Reshaping an antibody against a Brevibacterium DUF3846 protein

The starting design is an antibody Fv aimed at a DUF3846 domain-containing protein from Brevibacterium.

Target: MNHTALRIDTDGTHRAVTIGSDDCLPRELGCDYIDCVVFTLTATAESIDVWVDDEGAFNQEANVLGTIALKEVCGTSATEYFAYQHVLYGPLLITGSGEELSSISEAAARAIASKLETYLNANL

Starting design: VH: EVQLQQSGAELVRAGSSVKMSCKASGYTFTSYDMNWVKQRPGQGLEWIGYINSFISQAKYNEKFKGKTTLTVDKSSSTAYMQLRSLTSEDSAVYFCARGPRFTPGKIFDYWGQGTTLTVSS VL: DIQMTQTTSSLSASLGDRVTISCRASQDINNFLNWYQQKPDGTVSLLIYYASNLQSGVPSRFSGSGSGTDYSLTISNLEQEDIATYFCQQGYRSPYTFGGGTKLEIK

Predicted structure:
């Protein structure tokens, strides 16, 4: 079963990627071990899984734009998490949330991508 | 209520293998990692490794890589640890401990009761 | 590997006392420091995570503080049920390591 994920690189570029099974997640992220953070979108109350390199803080660049986009789209759930962990590191891979691998919804992917594009295009 | 129920005490001969279990209940098993921790008498705690129950991926403390194998059975919400080539240094209490993924850093928020392993020569 | 040091291996105190247990990391662990209680029957529970956050269900007489390499667990108004061994643990970098423990006894 193929699933759609949103990938966000540390330079702010993003794209949809296809994940065939849950053991593809480490390969797509390019790391040996992965971790997951769960956020809830403010607008829809939908939950998303954000997959990262488990050791990214030690060997990857900060994903500043991805962090900002998640804080904006997910509101309280992201704000609480980022009070302890200031930024995510390395590429981010975002899927739906549940007991099994699921696709990110088109609405969630668009909301996050729109925020990224706003920040990429900003003169700030 | 979160509960981690570990299998009973083991008395085994040196050179053999043992497999112990940790059955989880009260939460979504695939949403949390399962950690394993060793405690020898008069010594502190040593982290052995964890298994990501969603993708069945194990990460080991390098000290334990050749000694241990971590597995899960998602359908029964049970984690397993196998120890091989047992010696007296393996005599210890072994804990399973749940690791949340939605928090920064590694935290062991709920612990099993421990399984005592005694290795005889 | 990051070494976690609890220099006090045992500590005696009276009921009602304020007790402080220290933990030192061999390098900066960015507040990813947790505290655990092991009761005499062997049961282990989380008390404090991220240096200072109280786990749900833990009495407010427990508190954590510190940053960088130096961390402390404080128990105010010591109670009989607080007889236990206390371990710090860093969750910053694999392998995730524990301090040697501090055994708390009542005089």
């Amino acid at each position: 079963m193929n699933h759609t994920a949103l990938r966000i690189d540390t330079d702010g570029t993003h794209r949809a990627v296809t994940i065939g099974s849950d053991d593809c997640l480490p390969r797509e992220l390019g790391c040996d071990y992965i971790d997951c953070v769960v956020f809830t979108l403010t607008a829809t109350a939908e939950s998303i899984d954000v997959w990262v390199d488990d050791e990214g803080a030690f060997n990857q660049e900060a994903n500043v734009l991805g962090t900002i986009a998640l804080k904006e789209v997910c509101g309280t759930s992201a704000t609480e998490y980022f009070a302890y962990q200031h930024v995510l590191y390395g590429p981010l891979l975002i899927t739906g949330s549940g007991e099994e691998l699921s696709s990110i919804s088109e609405a969630a992917a668009r909301a996050i991508a729109s925020k990224l594009e706003t920040y990429l295009n900003a003169n700030l | 209520e979160v509960q981690l129920q570990q299998s009973g005490a083991e008395l085994v001969r040196a050179g053999s293998s043992v497999k112990m279990s940790c059955k989880a209940s009260g939460y979504t098993f695939t949403s949390y990692d399962m950690n394993w921790v060793k405690q020898r008498p008069g010594q502190g705690l040593e982290w052995i490794g964890y298994i990501n129950s969603f993708i069945s991926q194990a990460k080991y403390n390098e000290k334990f890589k050749g000694k241990t194998t971590l597995t899960v059975d998602k359908s029964s919400s049970t984690a397993y640890m196998q120890l091989r080539s047992l010696t007296s240094e393996d005599s210890a209490v072994y804990f399973c401990a749940r690791g949340p993924r939605f928090t920064p850093g590694k935290i062991f928020d709920y612990w099993g009761q421990g399984t005592t392993l005694t290795v005889s020569s | 590997d990051i070494q976690m040091t609890q220099t006090t291996s045992s500590l005696s105190a009276s009921l009602g006392d304020r007790v402080t247990i220290s933990c030192r990391a061999s390098q900066d662990i960015n507040n990813f420091l947790n505290w655990y209680q092991q009761k005499p029957d062997g049961t282990v529970s989380l008390l404090i995570y991220y240096a200072s956050n109280l786990q749900s269900g833990v009495p407010s007489r427990f508190s954590g503080s510190g940053s960088g390499t130096d961390y402390s667990l404080t128990i105010s108004n010591l109670e009989q049920e607080d007889i236990a061994t206390y371990f710090c643990q860093q969750g910053y970098r694999s392998p995730y390591t524990f301090g040697g423990g501090t055994k708390l006894e009542i005089k």

Binder residues carry the label HC (heavy chain) or LC (light chain) and are numbered sequentially along each chain, not by an antibody scheme. Unlabelled residues are the target's. All structures and shifts in binding here are computed, and none has been checked by experiment.

In CDR-H2, HC Phe54 nestles among Asp22, Trp51 and Glu99 to Leu101, with HC Ile55 alongside at Pro26 and Ile34. HC Lys59, Lys74 and Lys106 form salt bridges with acidic target residues, and HC Asp33 lies near the like-charged Asp35. HC Pro104 and LC Tyr50 meet helical Tyr84, while LC Tyr92 and Arg93 rest on Phe58. This design is the current lead as the candidates begin.

Q: Could you say whether the binder attaches better after HC Phe54Tyr, HC Lys106Ser and LC Arg93Tyr?

A: No, it is predicted to attach less well. The candidate has no reliable pose, so only the old contacts offer clues. Serine cannot replace HC Lys106's salt bridges to Asp35 and Asp54, and tyrosine adds a hydroxyl to the snug HC Phe54 site. LC Arg93's contact with Phe58 may also suffer.

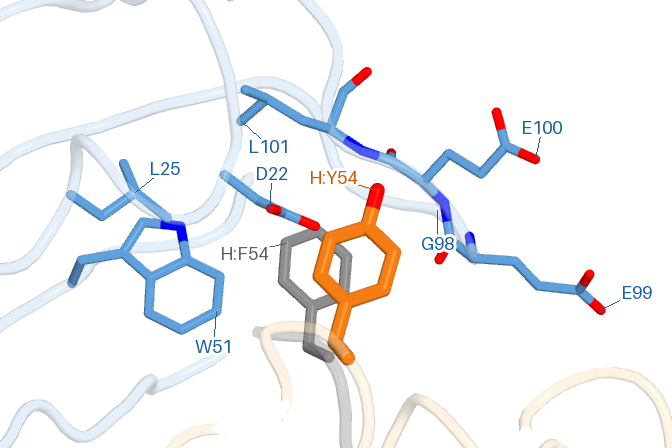
HC Phe54Tyr laid onto the earlier pose near Asp22, Trp51 and Leu101, with the old side chain gray, the new one orange and target residues blue. The close-ups each come from a single predicted structure, whose polar contacts are dashed; some don't hold up in repeat predictions, and the text doesn't count them.

Q: Is the candidate with HC Ile55Val, Arg101Tyr and Phe102Leu going to bind worse?

A: Yes, it is predicted to bind worse, and its placement is uncertain. HC Ile55 lay against Asp22, Pro26 and Ile34, HC Arg101 against Cys36, and HC Phe102 grazed Val38 and Tyr81. Shorter side chains and a lost positive charge could each matter on this acidic surface.

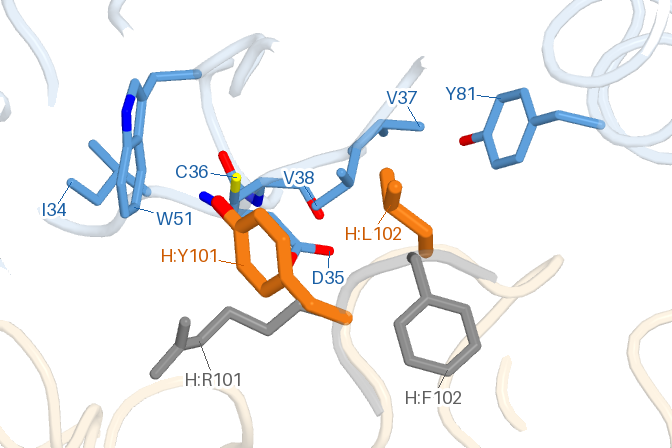
HC Phe102Leu and Arg101Tyr laid onto the earlier pose near Cys36, Val38 and Tyr81.

Q: Should LC Tyr50Ser be avoided?

A: Yes, predicted binding drops. LC Tyr50 leaned on Tyr84, and with serine no dependable pose emerges. As this is the only change, the likely cause is losing a broad aromatic face.

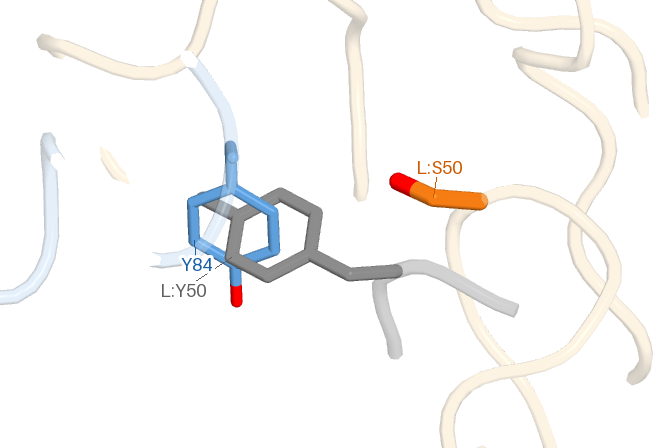
LC Tyr50Ser beside Tyr84.

Q: Tighter or looser binding after HC Ile55Thr, HC Pro104Glu and LC Ser94Thr?

A: Looser, by prediction, with no settled pose. Polar side chains replace the nonpolar ones that met Pro26 and Ile34 (HC Ile55) and Tyr81 and Tyr84 (HC Pro104), which plausibly weakens both patches. LC Ser94 only brushed Glu55.

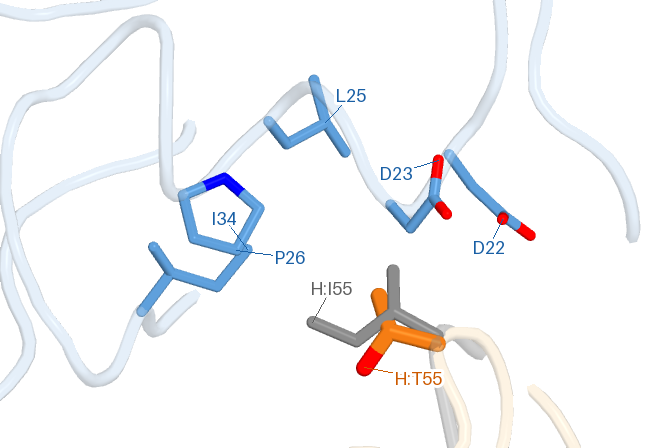
HC Ile55Thr laid onto the earlier pose near Asp22, Pro26 and Ile34.

Q: Do HC Gln57Glu and LC Tyr96Leu enhance binding?

A: No, they reduce computed binding and leave the pose in doubt. HC Gln57 rested on Tyr33 and hydrogen-bonded to the backbone of Asp32. Glutamate lacks the amide's hydrogen-bond donor and brings negative charge to an acidic area. LC Tyr96 had only a faint contact with Asp54, though its part cannot be separated.

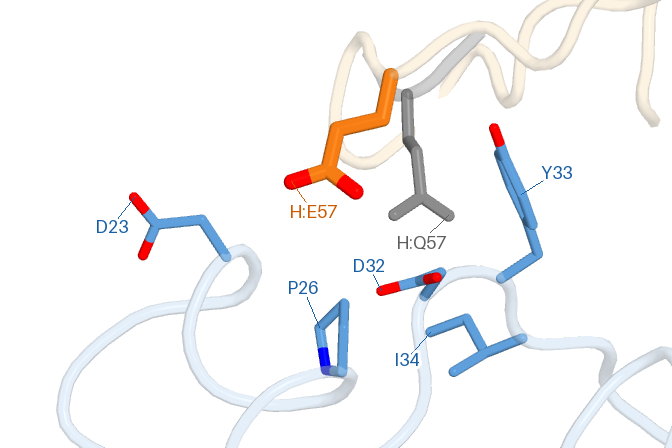
HC Gln57Glu laid onto the earlier pose near Asp32 and Tyr33.

Q: Would HC Tyr50Pro be a step backward?

A: No, it is a predicted step forward and becomes the current lead. Proline gives up the hydrogen bond to Asp54 and sits against Tyr33, which also gains hydrogen bonds from HC Asp33 and the backbone of HC Asn52. That closer fit may outweigh the losses, which include HC Pro104's contact with Tyr81 and HC Lys106's bridge to Asp35.

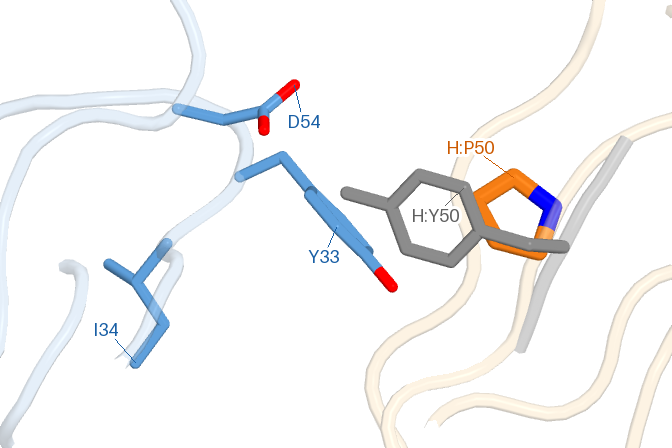
HC Tyr50Pro with Tyr33, Ile34 and Asp54.

Q: Does the binder attach better after HC Gly99Arg, HC Lys106Arg and LC Tyr50Phe?

A: Yes, it is predicted to attach far better, and all three carry forward. Neither HC Gly99 nor HC Lys106 had a steady contact in the current lead. Now HC Arg99 forms a salt bridge with Asp35, and HC Arg106 bridges Asp35 and Asp54. Arginine's long reach and broad charged tip suit clustered carboxylates, a likely explanation, though no change is tested alone. LC Phe50 keeps a ring on Tyr84, and HC Pro104 gains Tyr81 and Gln85 as HC Phe102 leaves Val37.

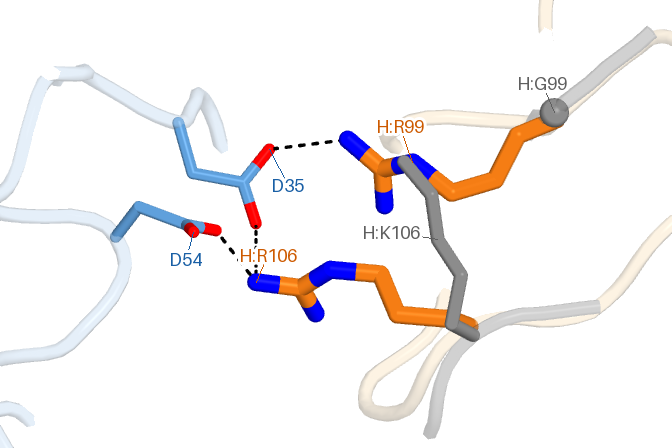
HC Lys106Arg and Gly99Arg with Asp35 and Asp54.

Q: Will the candidate with HC Thr28Glu, HC Ile55Lys and LC Tyr96Ile bind worse?

A: Yes, far worse by prediction, and in a different pose. HC Thr28 touched Glu99, whereas glutamate, possibly repelled, finds no steady partner. HC Lys55 abandons the Pro26 and Ile34 patch for Trp51, a salt bridge with Asp49 and a hydrogen bond to the Gly98 backbone. These apparently fail to repay the shift. LC position 96 has no lasting contact either way.

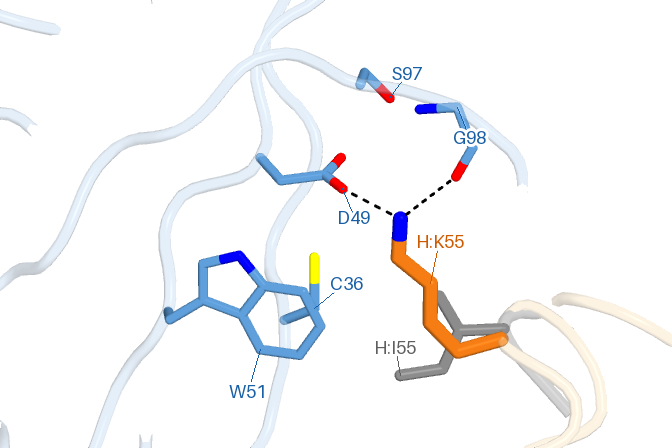
HC Ile55Lys near Asp49, Trp51 and Gly98, with the old binder laid onto the new pose.

Q: Should the combination of HC Asp33Asn, Pro50Tyr and Phe102Tyr be avoided?

A: No, it boosts predicted binding and becomes the current lead. Asparagine removes a negative charge beside Asp35, which it only skims. HC Tyr50 regains its hydrogen bond to Asp54, and HC Arg101 picks up a salt bridge to Asp49. Meanwhile HC Asn52 loses Tyr33, and HC position 102 trades Val38 for a light touch on Tyr81. Since proline earlier beat tyrosine at HC position 50, either the surroundings matter or the other changes supply the gain.

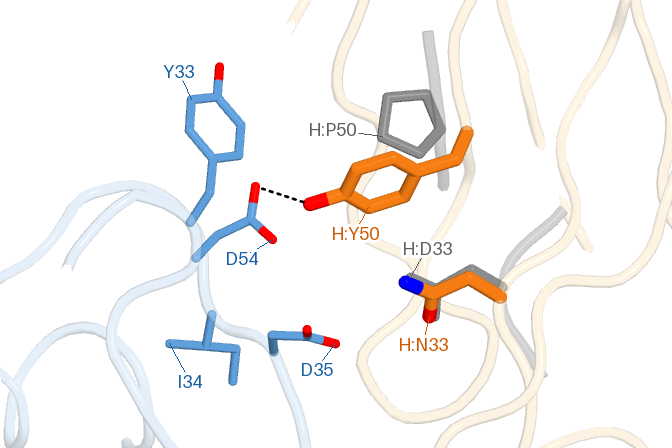
HC Pro50Tyr and Asp33Asn with Tyr33, Asp35 and Asp54.

Q: Tighter or looser after HC Arg106His?

A: Looser, as modelled, so arginine stays. It bridged Asp35 and Asp54 and also hydrogen-bonded to the Asp54 backbone. Histidine, shorter and mostly uncharged, manages only a hydrogen bond to Asp54. This lone change suggests that charge and reach both count here.

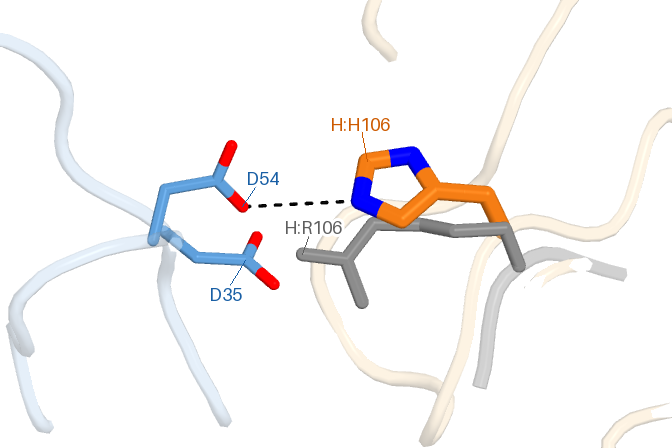
HC Arg106His with Asp35 and Asp54.

Q: Do HC Tyr50Phe, HC Ile55Arg and LC Phe50Tyr enhance binding?

A: No, they greatly reduce predicted binding, and no trustworthy pose remains. HC Phe50 lacks the hydroxyl that bonded to Asp54, and arginine puts a long, charged side chain where HC Ile55 met Pro26 and Ile34. The LC change restores a residue that previously sat on Tyr84, so it seems the least likely cause.

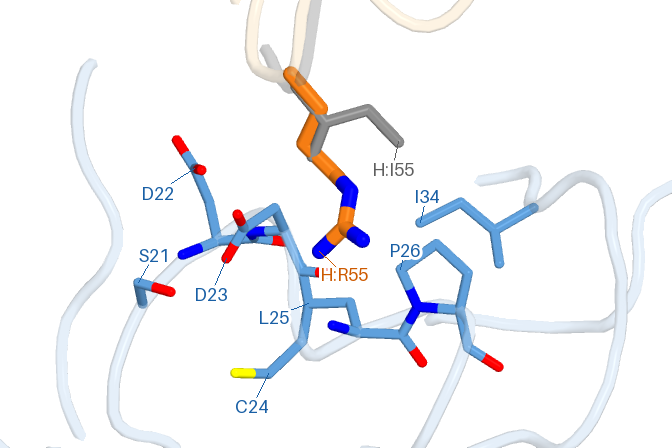
HC Ile55Arg laid onto the earlier pose near Asp22, Pro26 and Ile34.

Q: Would HC Ser53Thr with HC Thr103Ile be a step backward?

A: No, the pair is a computed step forward and joins the current lead. HC Thr103 hardly reached Tyr81, while the more hydrophobic isoleucine settles against Tyr84. That is the likelier source of the gain, as HC position 53 has no steady contact before or after. HC Arg106 loses its hydrogen bond to the Asp54 backbone.

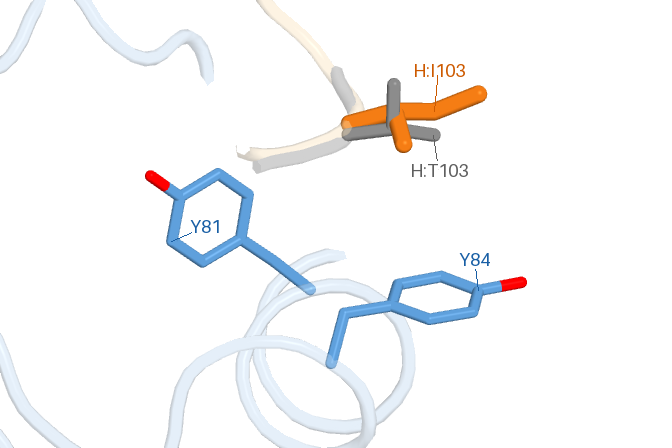
HC Thr103Ile with Tyr81 and Tyr84.

Q: Could you say whether attachment improves after HC Phe54Leu and LC Phe32Tyr?

A: No, it is predicted to be about as before, and the current lead stands. Leucine keeps Trp51, Glu100 and Leu101 but loses Asp22 and Glu99, and HC Ile55 slips off Pro26. LC Tyr32 turns a glancing contact with Gln85 into a hydrogen bond, while HC Gln57 and Arg101 add bonds to the backbones of Ile34 and Val38. Gains and losses may cancel.

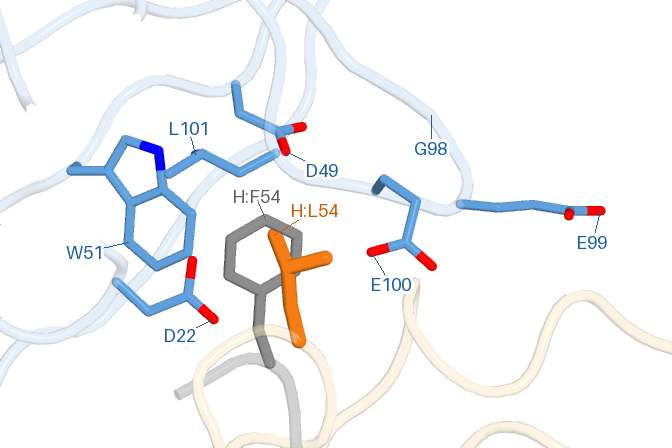
HC Phe54Leu near Trp51, Glu99, Glu100 and Leu101.

Q: Is the candidate with HC Asn52Glu and Arg99Lys going to bind worse?

A: Yes, worse binding is expected, so neither is kept. HC Asn52 just brushed Ile34 and Trp51, but glutamate puts a negative charge near Asp35, and HC Phe54 loses Glu99. HC Lys99 preserves the salt bridge to Asp35, which makes repulsion the more plausible cause.

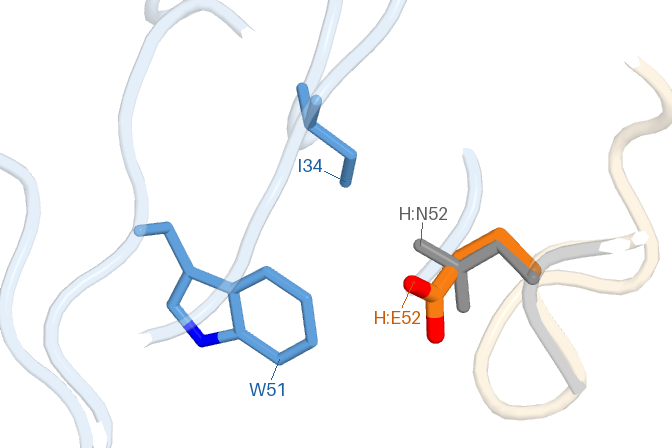
HC Asn52Glu with Ile34 and Trp51.

The best design overall carries HC Asp33Asn, Ser53Thr, Gly99Arg, Phe102Tyr, Thr103Ile and Lys106Arg, plus LC Tyr50Phe. It is predicted to bind far better than the start, with a confidently modelled interface.

Final design: VH: EVQLQQSGAELVRAGSSVKMSCKASGYTFTSYNMNWVKQRPGQGLEWIGYINTFISQAKYNEKFKGKTTLTVDKSSSTAYMQLRSLTSEDSAVYFCARRPRYIPGRIFDYWGQGTTLTVSS VL: DIQMTQTTSSLSASLGDRVTISCRASQDINNFLNWYQQKPDGTVSLLIYFASNLQSGVPSRFSGSGSGTDYSLTISNLEQEDIATYFCQQGYRSPYTFGGGTKLEIK

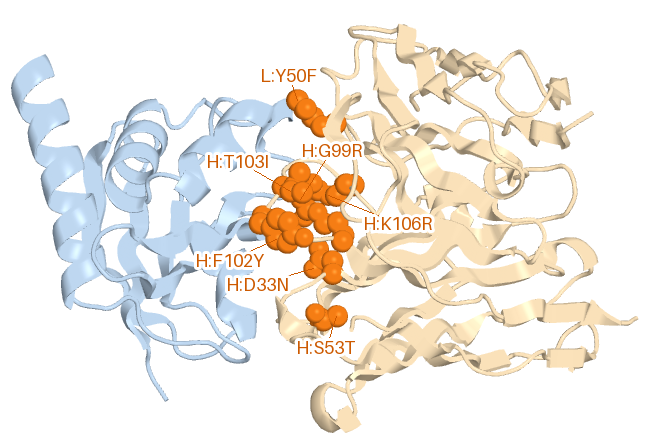
The whole final complex, with the target pale blue, the binder pale orange and side chains that differ from the start as orange spheres.

The predictions favor positive charge facing the target's acidic residues: arginine at HC 99 and 106 for Asp35 and Asp54, and at HC 101 for Asp49, supported by HC Lys59 and Lys74. Nearby, they favor neutral residues at HC 33 and 52. At HC 50, tyrosine can bond to Asp54, though proline also serves in one setting.

They also favor nonpolar contact on either side: phenylalanine or perhaps leucine at HC 54 against Trp51 and Leu101, isoleucine at HC 55 against Pro26 and Ile34, and HC Ile103, HC Pro104 and an aromatic LC 50 around Tyr84. They argue against serine at LC 50 and histidine at HC 106. Every candidate that replaces HC Ile55 or introduces a glutamate also loses predicted binding, so both moves look best avoided, although each is tried only alongside other changes.